Student: The target is a defensin-like protein from Medicago truncatula.

Target sequence: MANHISNCINLLVILATFASVQLTVEGGQCSEIVNRCQGIRCADICNVLHGKSGLGSFCDEFDACTCLFNQDPSSTNVCIIGAGACGNCDLACCNARCGHQFNGVGACVPNPGTVDRCVCAYKS

Starting nanobody: EVKLVESGGGLVQPGGSLRLSCAASGSISSFSAIGWYRQTPGKQRDLVADIIRGRLTNYGDSVKGRFTISRDNTKNTVYLQMNSLKPEDTAVYYCYGQTAFGVDYWGQGTQVTVSS

In silico complex, binder last:
């Protein structure tokens, strides 16, 4: 009786640790906008923020420094990425881009002094 | 609509110190990056210092070790402590914030002049 209970507890601890490792390894791809690119090194900032989870960085057409990374499976953070301008692309167009590219939703966000930007929000 | 308002600029002698303040009309924690740029006539704005994601500080090479950025969430304000000032620090200093959607906000600027 006691040895069976101890073996079950040990097996559950082993399974819990495997499940934790499996969940972190299976984290989904995500993105975030963290700064403008002028005056900084976008890749360096993204490496400091994301470390081994980092998948790269880029500057979009609005000079926004964007980090790509693997998200922890336990994270509920919404992923954000730019998807161009809303000039000739209205809200429905932006929303369609975001649905197609990321299975997400899009919004045309006011951008002072320039054209509204299409921004996607999605879950990894 | 968020407004950023700088204060604390002025005339100071070489080796002196100034503290700049930037007050935000909205919550400062809504910015993914907030900090300071500076500009001399005929040149583009250069990064002085910023705070990224509320934790990572980043400094321009020419100000490392002399300037310190900080924030006070209760006062909705970001500060730039400028020590050991040099004539080449003379510029208009702009408060800057970027939202998580990559939207940039700029203050009107405050003049800092380092001269004997």
């Amino acid at each position: 009786m006691a040895n069976h209970i101890s073996n079950c507890i040990n097996l559950l601890v082993i399974l819990a640790t495997f499940a934790s490792v499996q969940l972190t390894v299976e984290g989904g791809q995500c993105s975030e906008i963290v700064n403008r690119c002028q005056g900084i090194r976008c890749a360096d900032i993204c490496n400091v923020l994301h470390g081994k989870s980092g998948l790269g960085s880029f500057c979009d057409e609005f000079d926004a420094c964007t980090c790509l990374f693997n998200q922890d499976p336990s994270s509920t953070n919404v992923c954000i990425i730019g998807a161009g301008a809303c000039g000739n692309c209205d809200l429905a167009c932006c929303n369609a881009r975001c649905g197609h590219q990321f299975n997400g939703v899009g919004a045309c966000v006011p951008n002072p002094g320039t054209v509204d930007r299409c921004v996607c929000a999605y879950k990894s | 609509e968020v407004k950023l308002v700088e204060s604390g600029g002025g005339l100071v002698q070489p080796g002196g110190s100034l503290r700049l303040s930037c007050a935000a009309s909205g919550s400062i924690s809504s910015f993914s990056a907030i900090g300071w740029y500076r500009q001399t006539p005929g040149k583009q704005r250069d990064l002085v210092a910023d705070i990224i994601r509320g934790r990572l500080t980043n400094y321009g090479d020419s100000v490392k070790g002399r300037f310190t950025i900080s924030r006070d969430n209760t006062k909705n304000t970001v500060y730039l402590q400028m020590n050991s000032l040099k004539p080449e620090d003379t510029a208009v200093y702009y408060c800057y914030g970027q939202t998580a959607f990559g939207v940039d906000y700029w203050g009107q600027g405050t003049q800092v002049t380092v001269s004997s």

Tutor: All structures and effects on binding here are computed from modelled interfaces, not measured.

Student: Numbering each chain sequentially, what does R55V+N58F+V103Y do to the nanobody?

Tutor: Predicted binding is much weaker. Binder Arg55 and Asn58 only graze the target, while Val103 rests on target Pro112. The mutant has no reliable pose, so the cause is unclear.

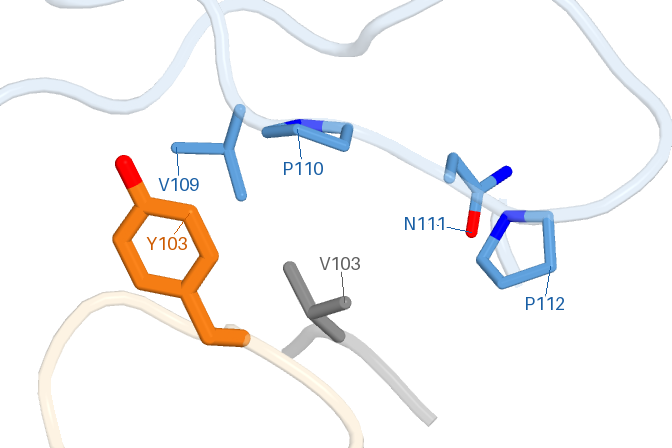
V103Y near target Val109 and Pro112, with the old side chain gray, the new one orange and target residues blue. In every panel, a dashed line is a polar contact in that particular model; only those that persist from model to model count as bonds in the text.

Student: What about Q98W in CDR3?

Tutor: The modelled interaction gets far weaker. Binder Gln98 hydrogen-bonds to the backbone of target Asn35. Tryptophan trades that for packing against target Ile33, Asn35, Arg36 and Ala64, while binder Tyr37, Gln44 and Tyr96 lose contacts. Its double ring may displace its neighbours.

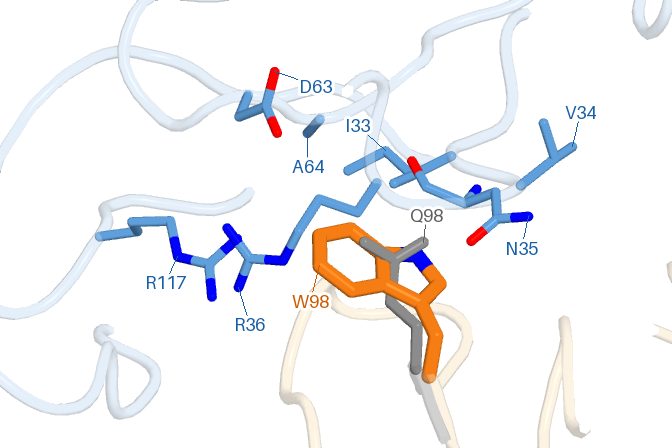
Q98W beside target Ile33, Asn35, Arg36 and Ala64.

Student: And F101D, in the same loop?

Tutor: It is predicted to be very harmful. Binder Phe101 lies on a hydrophobic patch of target Ile80, Val109 and Val119. Aspartate gives no dependable pose, probably because burying a charge there is costly.

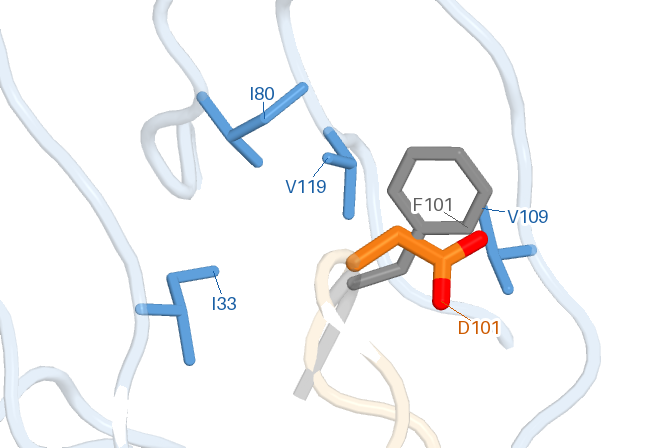
F101D near target Ile80, Val109 and Val119.

Student: How does D50E+I52G+G102D fare?

Tutor: Predicted binding is far weaker. In the template, Asp50 hydrogen-bonds to target Asn35, Ile52 touches target Ile45, and the Gly102 backbone bonds to target Arg117. The swaps put all three at risk, and no convincing pose emerges.

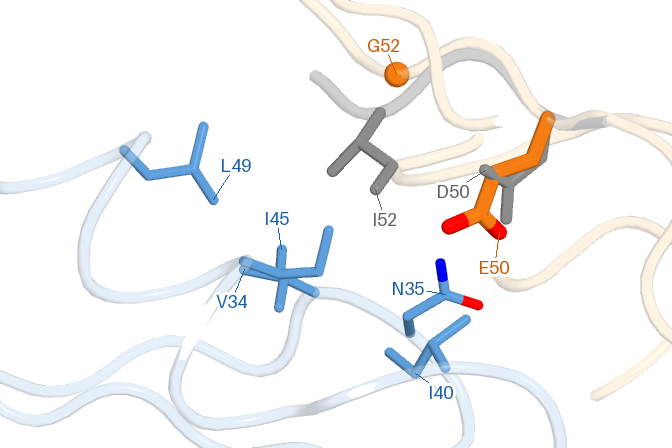
I52G and D50E, overlaid on the template's pose, near target Asn35 and Ile45.

Student: What happens with F101Y?

Tutor: It is predicted to be harmless, with no clear gain, so the template stays. Tyrosine still covers target Ile80 and Val119, though the contacts with target Val109 and Arg117 go. Keeping the aromatic ring seems sufficient.

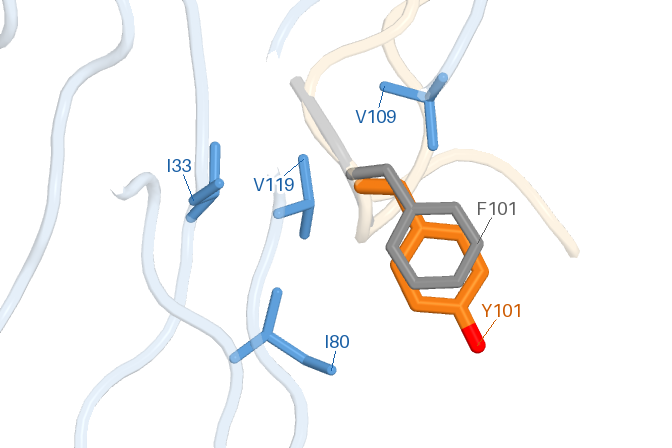
F101Y beside target Ile80, Val109 and Val119.

Student: And R53E in CDR2?

Tutor: The modelled interaction gets weaker. Binder Arg53 forms a salt bridge with target Glu32. Glutamate still touches target Leu49 but puts two negative charges together, which likely explains the loss.

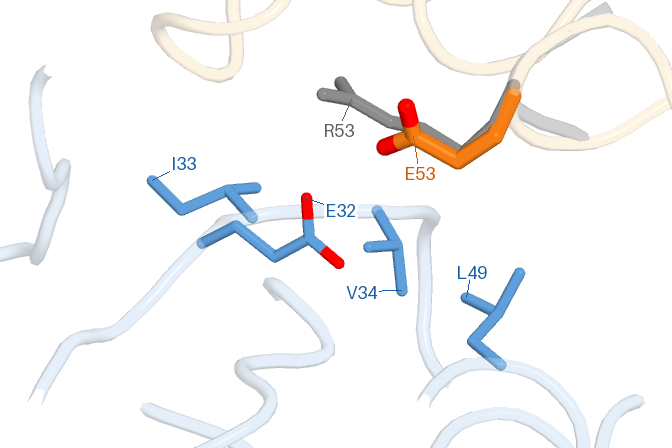
R53E near target Glu32 and Leu49.

Student: What of S32I+A33W+G102F?

Tutor: Together they are predicted to be very harmful. Three small binder residues become bulky, including Ala33, which sits against target Asn35. Crowding is plausible, but there is no trustworthy pose to show it.

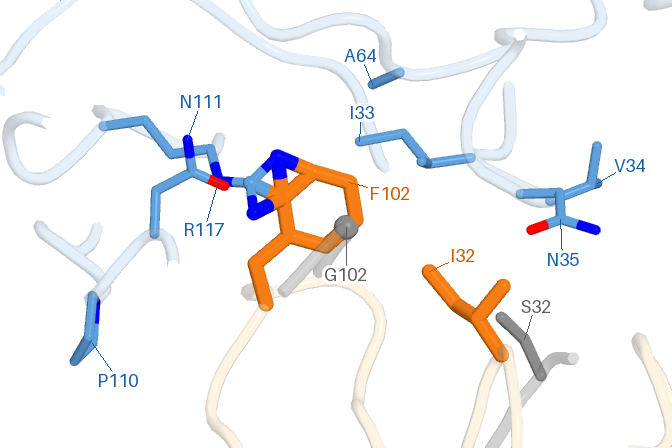
G102F and S32I near target Ile33, Val34 and Arg117.

Student: And G102L alone?

Tutor: Predicted binding is much weaker, with no settled pose. Binder Gly102 meets target Arg117 through its backbone, an approach that may need glycine's smallness or flexibility.

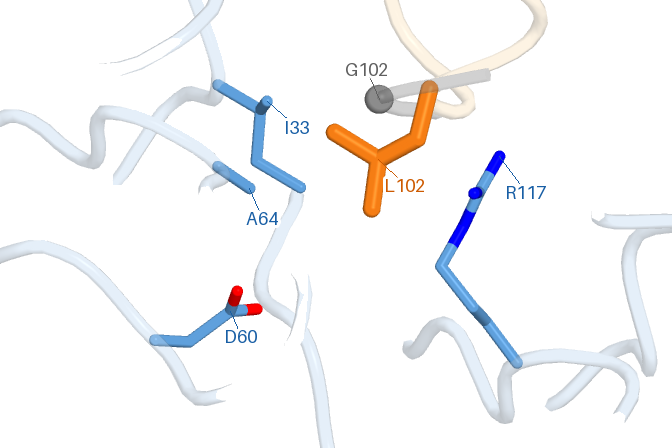
G102L near target Ile33, Ala64 and Arg117.

Student: What does Q98Y do?

Tutor: The modelled interaction gets stronger, and this mutant becomes the template. Tyrosine gives up glutamine's hydrogen bond but lies along target Ile33, Val34, Asn35 and Arg36. Its single ring may fit better than tryptophan's two. Both cost neighbouring contacts, though, so contacts only partly explain the difference.

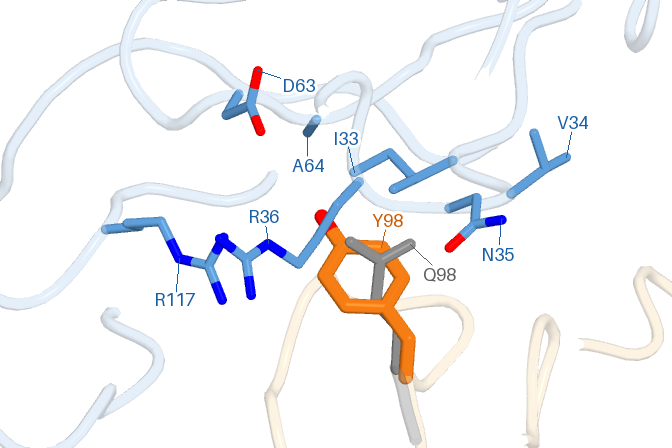
Q98Y along target Ile33, Val34, Asn35 and Arg36.

Student: How about I52Y+R53K+D104P?

Tutor: Predicted binding is far weaker, and the contacts don't show why. Binder Tyr52 keeps target Ile45 and adds a hydrogen bond to target Asn35, while Lys53 preserves the salt bridge. Proline, replacing a barely engaged aspartate, might strain CDR3.

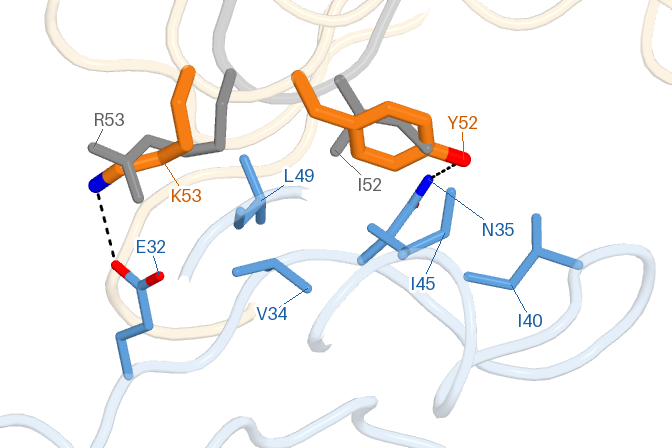
I52Y and R53K near target Glu32, Asn35 and Ile45.

Student: And Y98W+F101L+G102A?

Tutor: The set is predicted to be very harmful. Binder Trp98 exchanges target Val34 for Ala64, Leu101 still touches target Ile80, and Ala102 keeps the bond to target Arg117. Contacts reveal little, but tryptophan at 98 already fares badly alone.

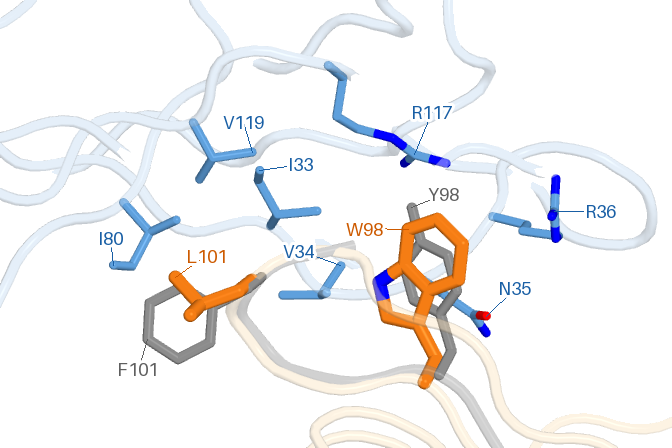
Y98W and F101L near target Ile33, Asn35 and Ile80.

Student: What comes of R55N+Y96F+G102P?

Tutor: The modelled interaction gets much weaker. Binder position 55 loses its faint contact, and Phe96 no longer rests on target Arg36. Pro102 packs against target Ile33, Arg117 and Val119 but loses glycine's backbone hydrogen bond. Either CDR3 loss could matter.

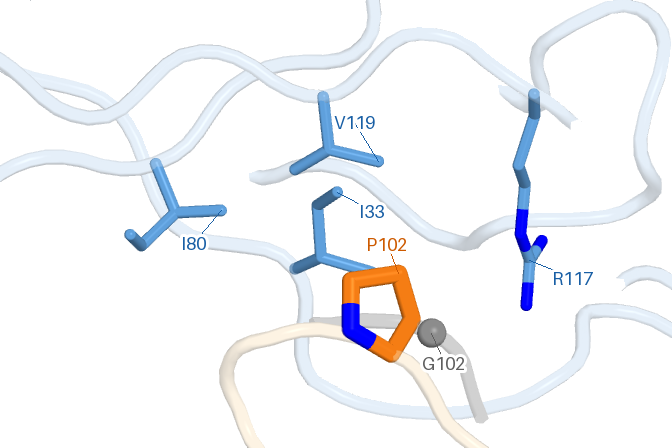
G102P near target Ile33, Arg117 and Val119.

Student: And S32I+Y96Q+Y98Q?

Tutor: Predicted binding is much weaker. Binder Ile32 loses serine's hydrogen bond to the backbone of target Ile33. Both glutamines bond to target Asn35, but apparently cannot make up for that and the tyrosines' lost packing, notably on target Arg36.

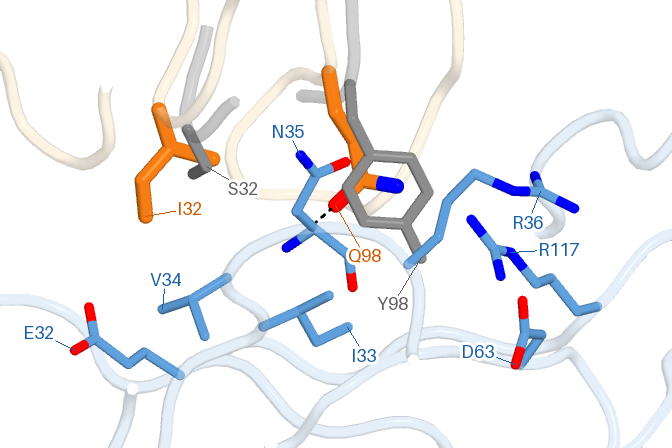
Y98Q and S32I near target Ile33, Val34, Asn35 and Arg36.

Student: What about R53S+A100Y+F101D?

Tutor: This is predicted to be very harmful. Binder Ser53 loses the salt bridge to target Glu32, Tyr100 only skims the surface, and Asp101 leaves target Ile80 for Val109. The first and last probably matter most, given the single swaps there.

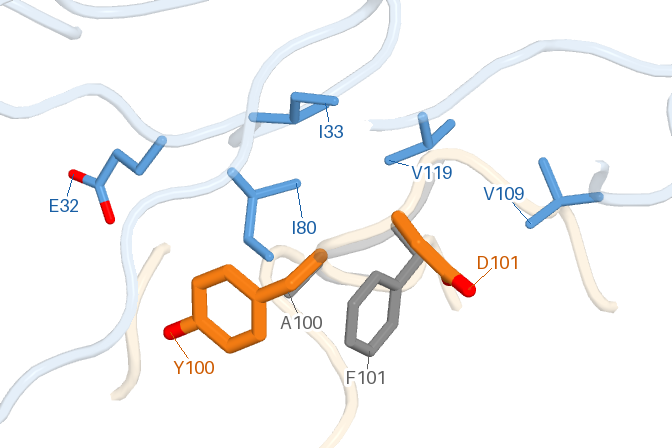
F101D and A100Y near target Glu32, Ile80 and Val109.

Student: How does S32W+I52S+L56F turn out?

Tutor: The modelled interaction gets far weaker. In the template, Ser32 bonds to target Ile33, Ile52 touches target Ile45, and Leu56 nestles against the target helix at Ile45, Val48 and Leu49. With no credible pose, no single swap can be blamed.

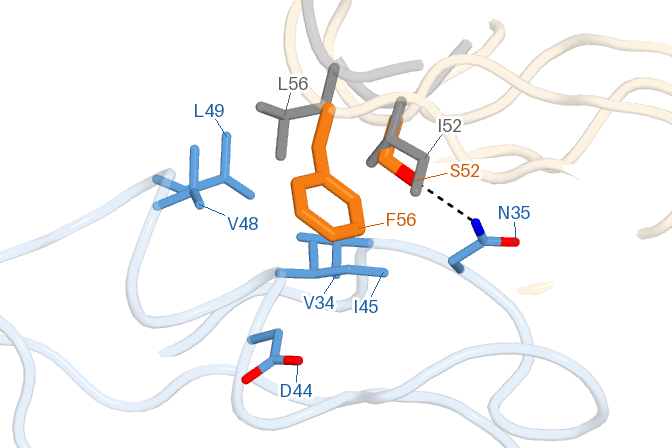
L56F and I52S near target Ile45, Val48 and Leu49.

Student: And N58M+Y96H+A100Q?

Tutor: Predicted binding is stronger, so all three enter the template. Binder Met58 packs on target Ile45, plausibly a better match for that hydrophobic residue than asparagine. His96 keeps a ring against target Arg36, and Gln100 remains peripheral. Binder Phe101 and Trp106 also regain packing, but no swap can be credited alone.

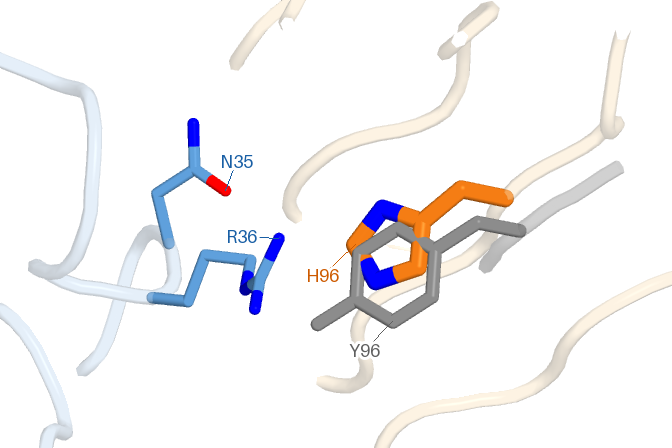
Y96H beside target Asn35 and Arg36.

Student: What does I52T+Y98T+D104S do?

Tutor: The combination is predicted to be helpful and is kept. Binder Thr52 leaves target Ile45 to touch Val34 and hydrogen-bond to Asn35. Thr98 packs less widely than tyrosine but bonds to the backbone of target Arg36, while Ser104 makes no lasting contact. Small polar side chains may let the binder settle closer, as its Leu47 now reaches target Ile40 and its Tyr105 reaches target Pro112.

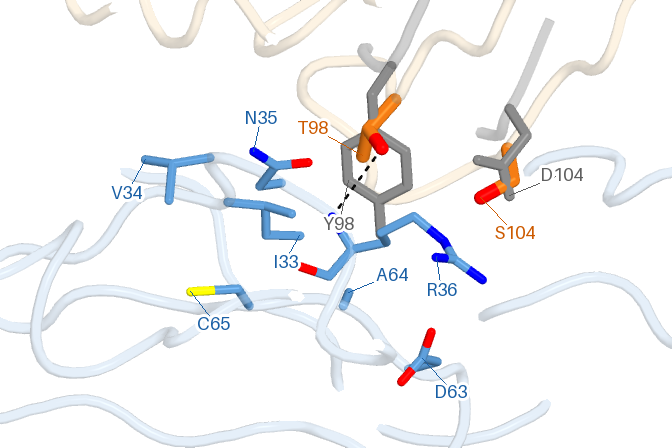
Y98T and D104S near target Val34, Asn35 and Arg36.

Student: Which design is best overall?

Tutor: That last mutant, carrying I52T+N58M+Y96H+Q98T+A100Q+D104S relative to the start. Its predicted binding is far stronger, and its interface is modelled with confidence.

Final sequence: EVKLVESGGGLVQPGGSLRLSCAASGSISSFSAIGWYRQTPGKQRDLVADITRGRLTMYGDSVKGRFTISRDNTKNTVYLQMNSLKPEDTAVYYCHGTTQFGVSYWGQGTQVTVSS

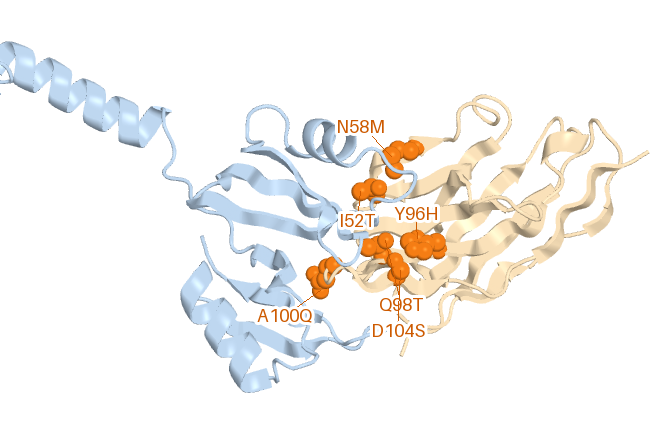
The final complex, with the target pale blue, the binder pale orange and side chains that differ from the start as orange spheres.

Student: So what does this target want from a binder?

Tutor: The predictions favor hydrogen bonds along the target strand from Glu32 to Arg36, supplied by binder Ser32, Asp50, Thr52 and Thr98, although tyrosine also serves at 98. They favor a positive binder residue at 53 facing target Glu32, and rings at binder 37, 96 and 106 around target Arg36.

Two hydrophobic areas flank that strand. Binder Leu56 and Met58 cover the target helix around Ile45, and phenylalanine or tyrosine at binder 101 covers target Ile80 and Val119.

In the binder, the predictions argue against negative charge at 53 or 101, tryptophan at 98, and replacing Gly102, although only leucine is tried there alone.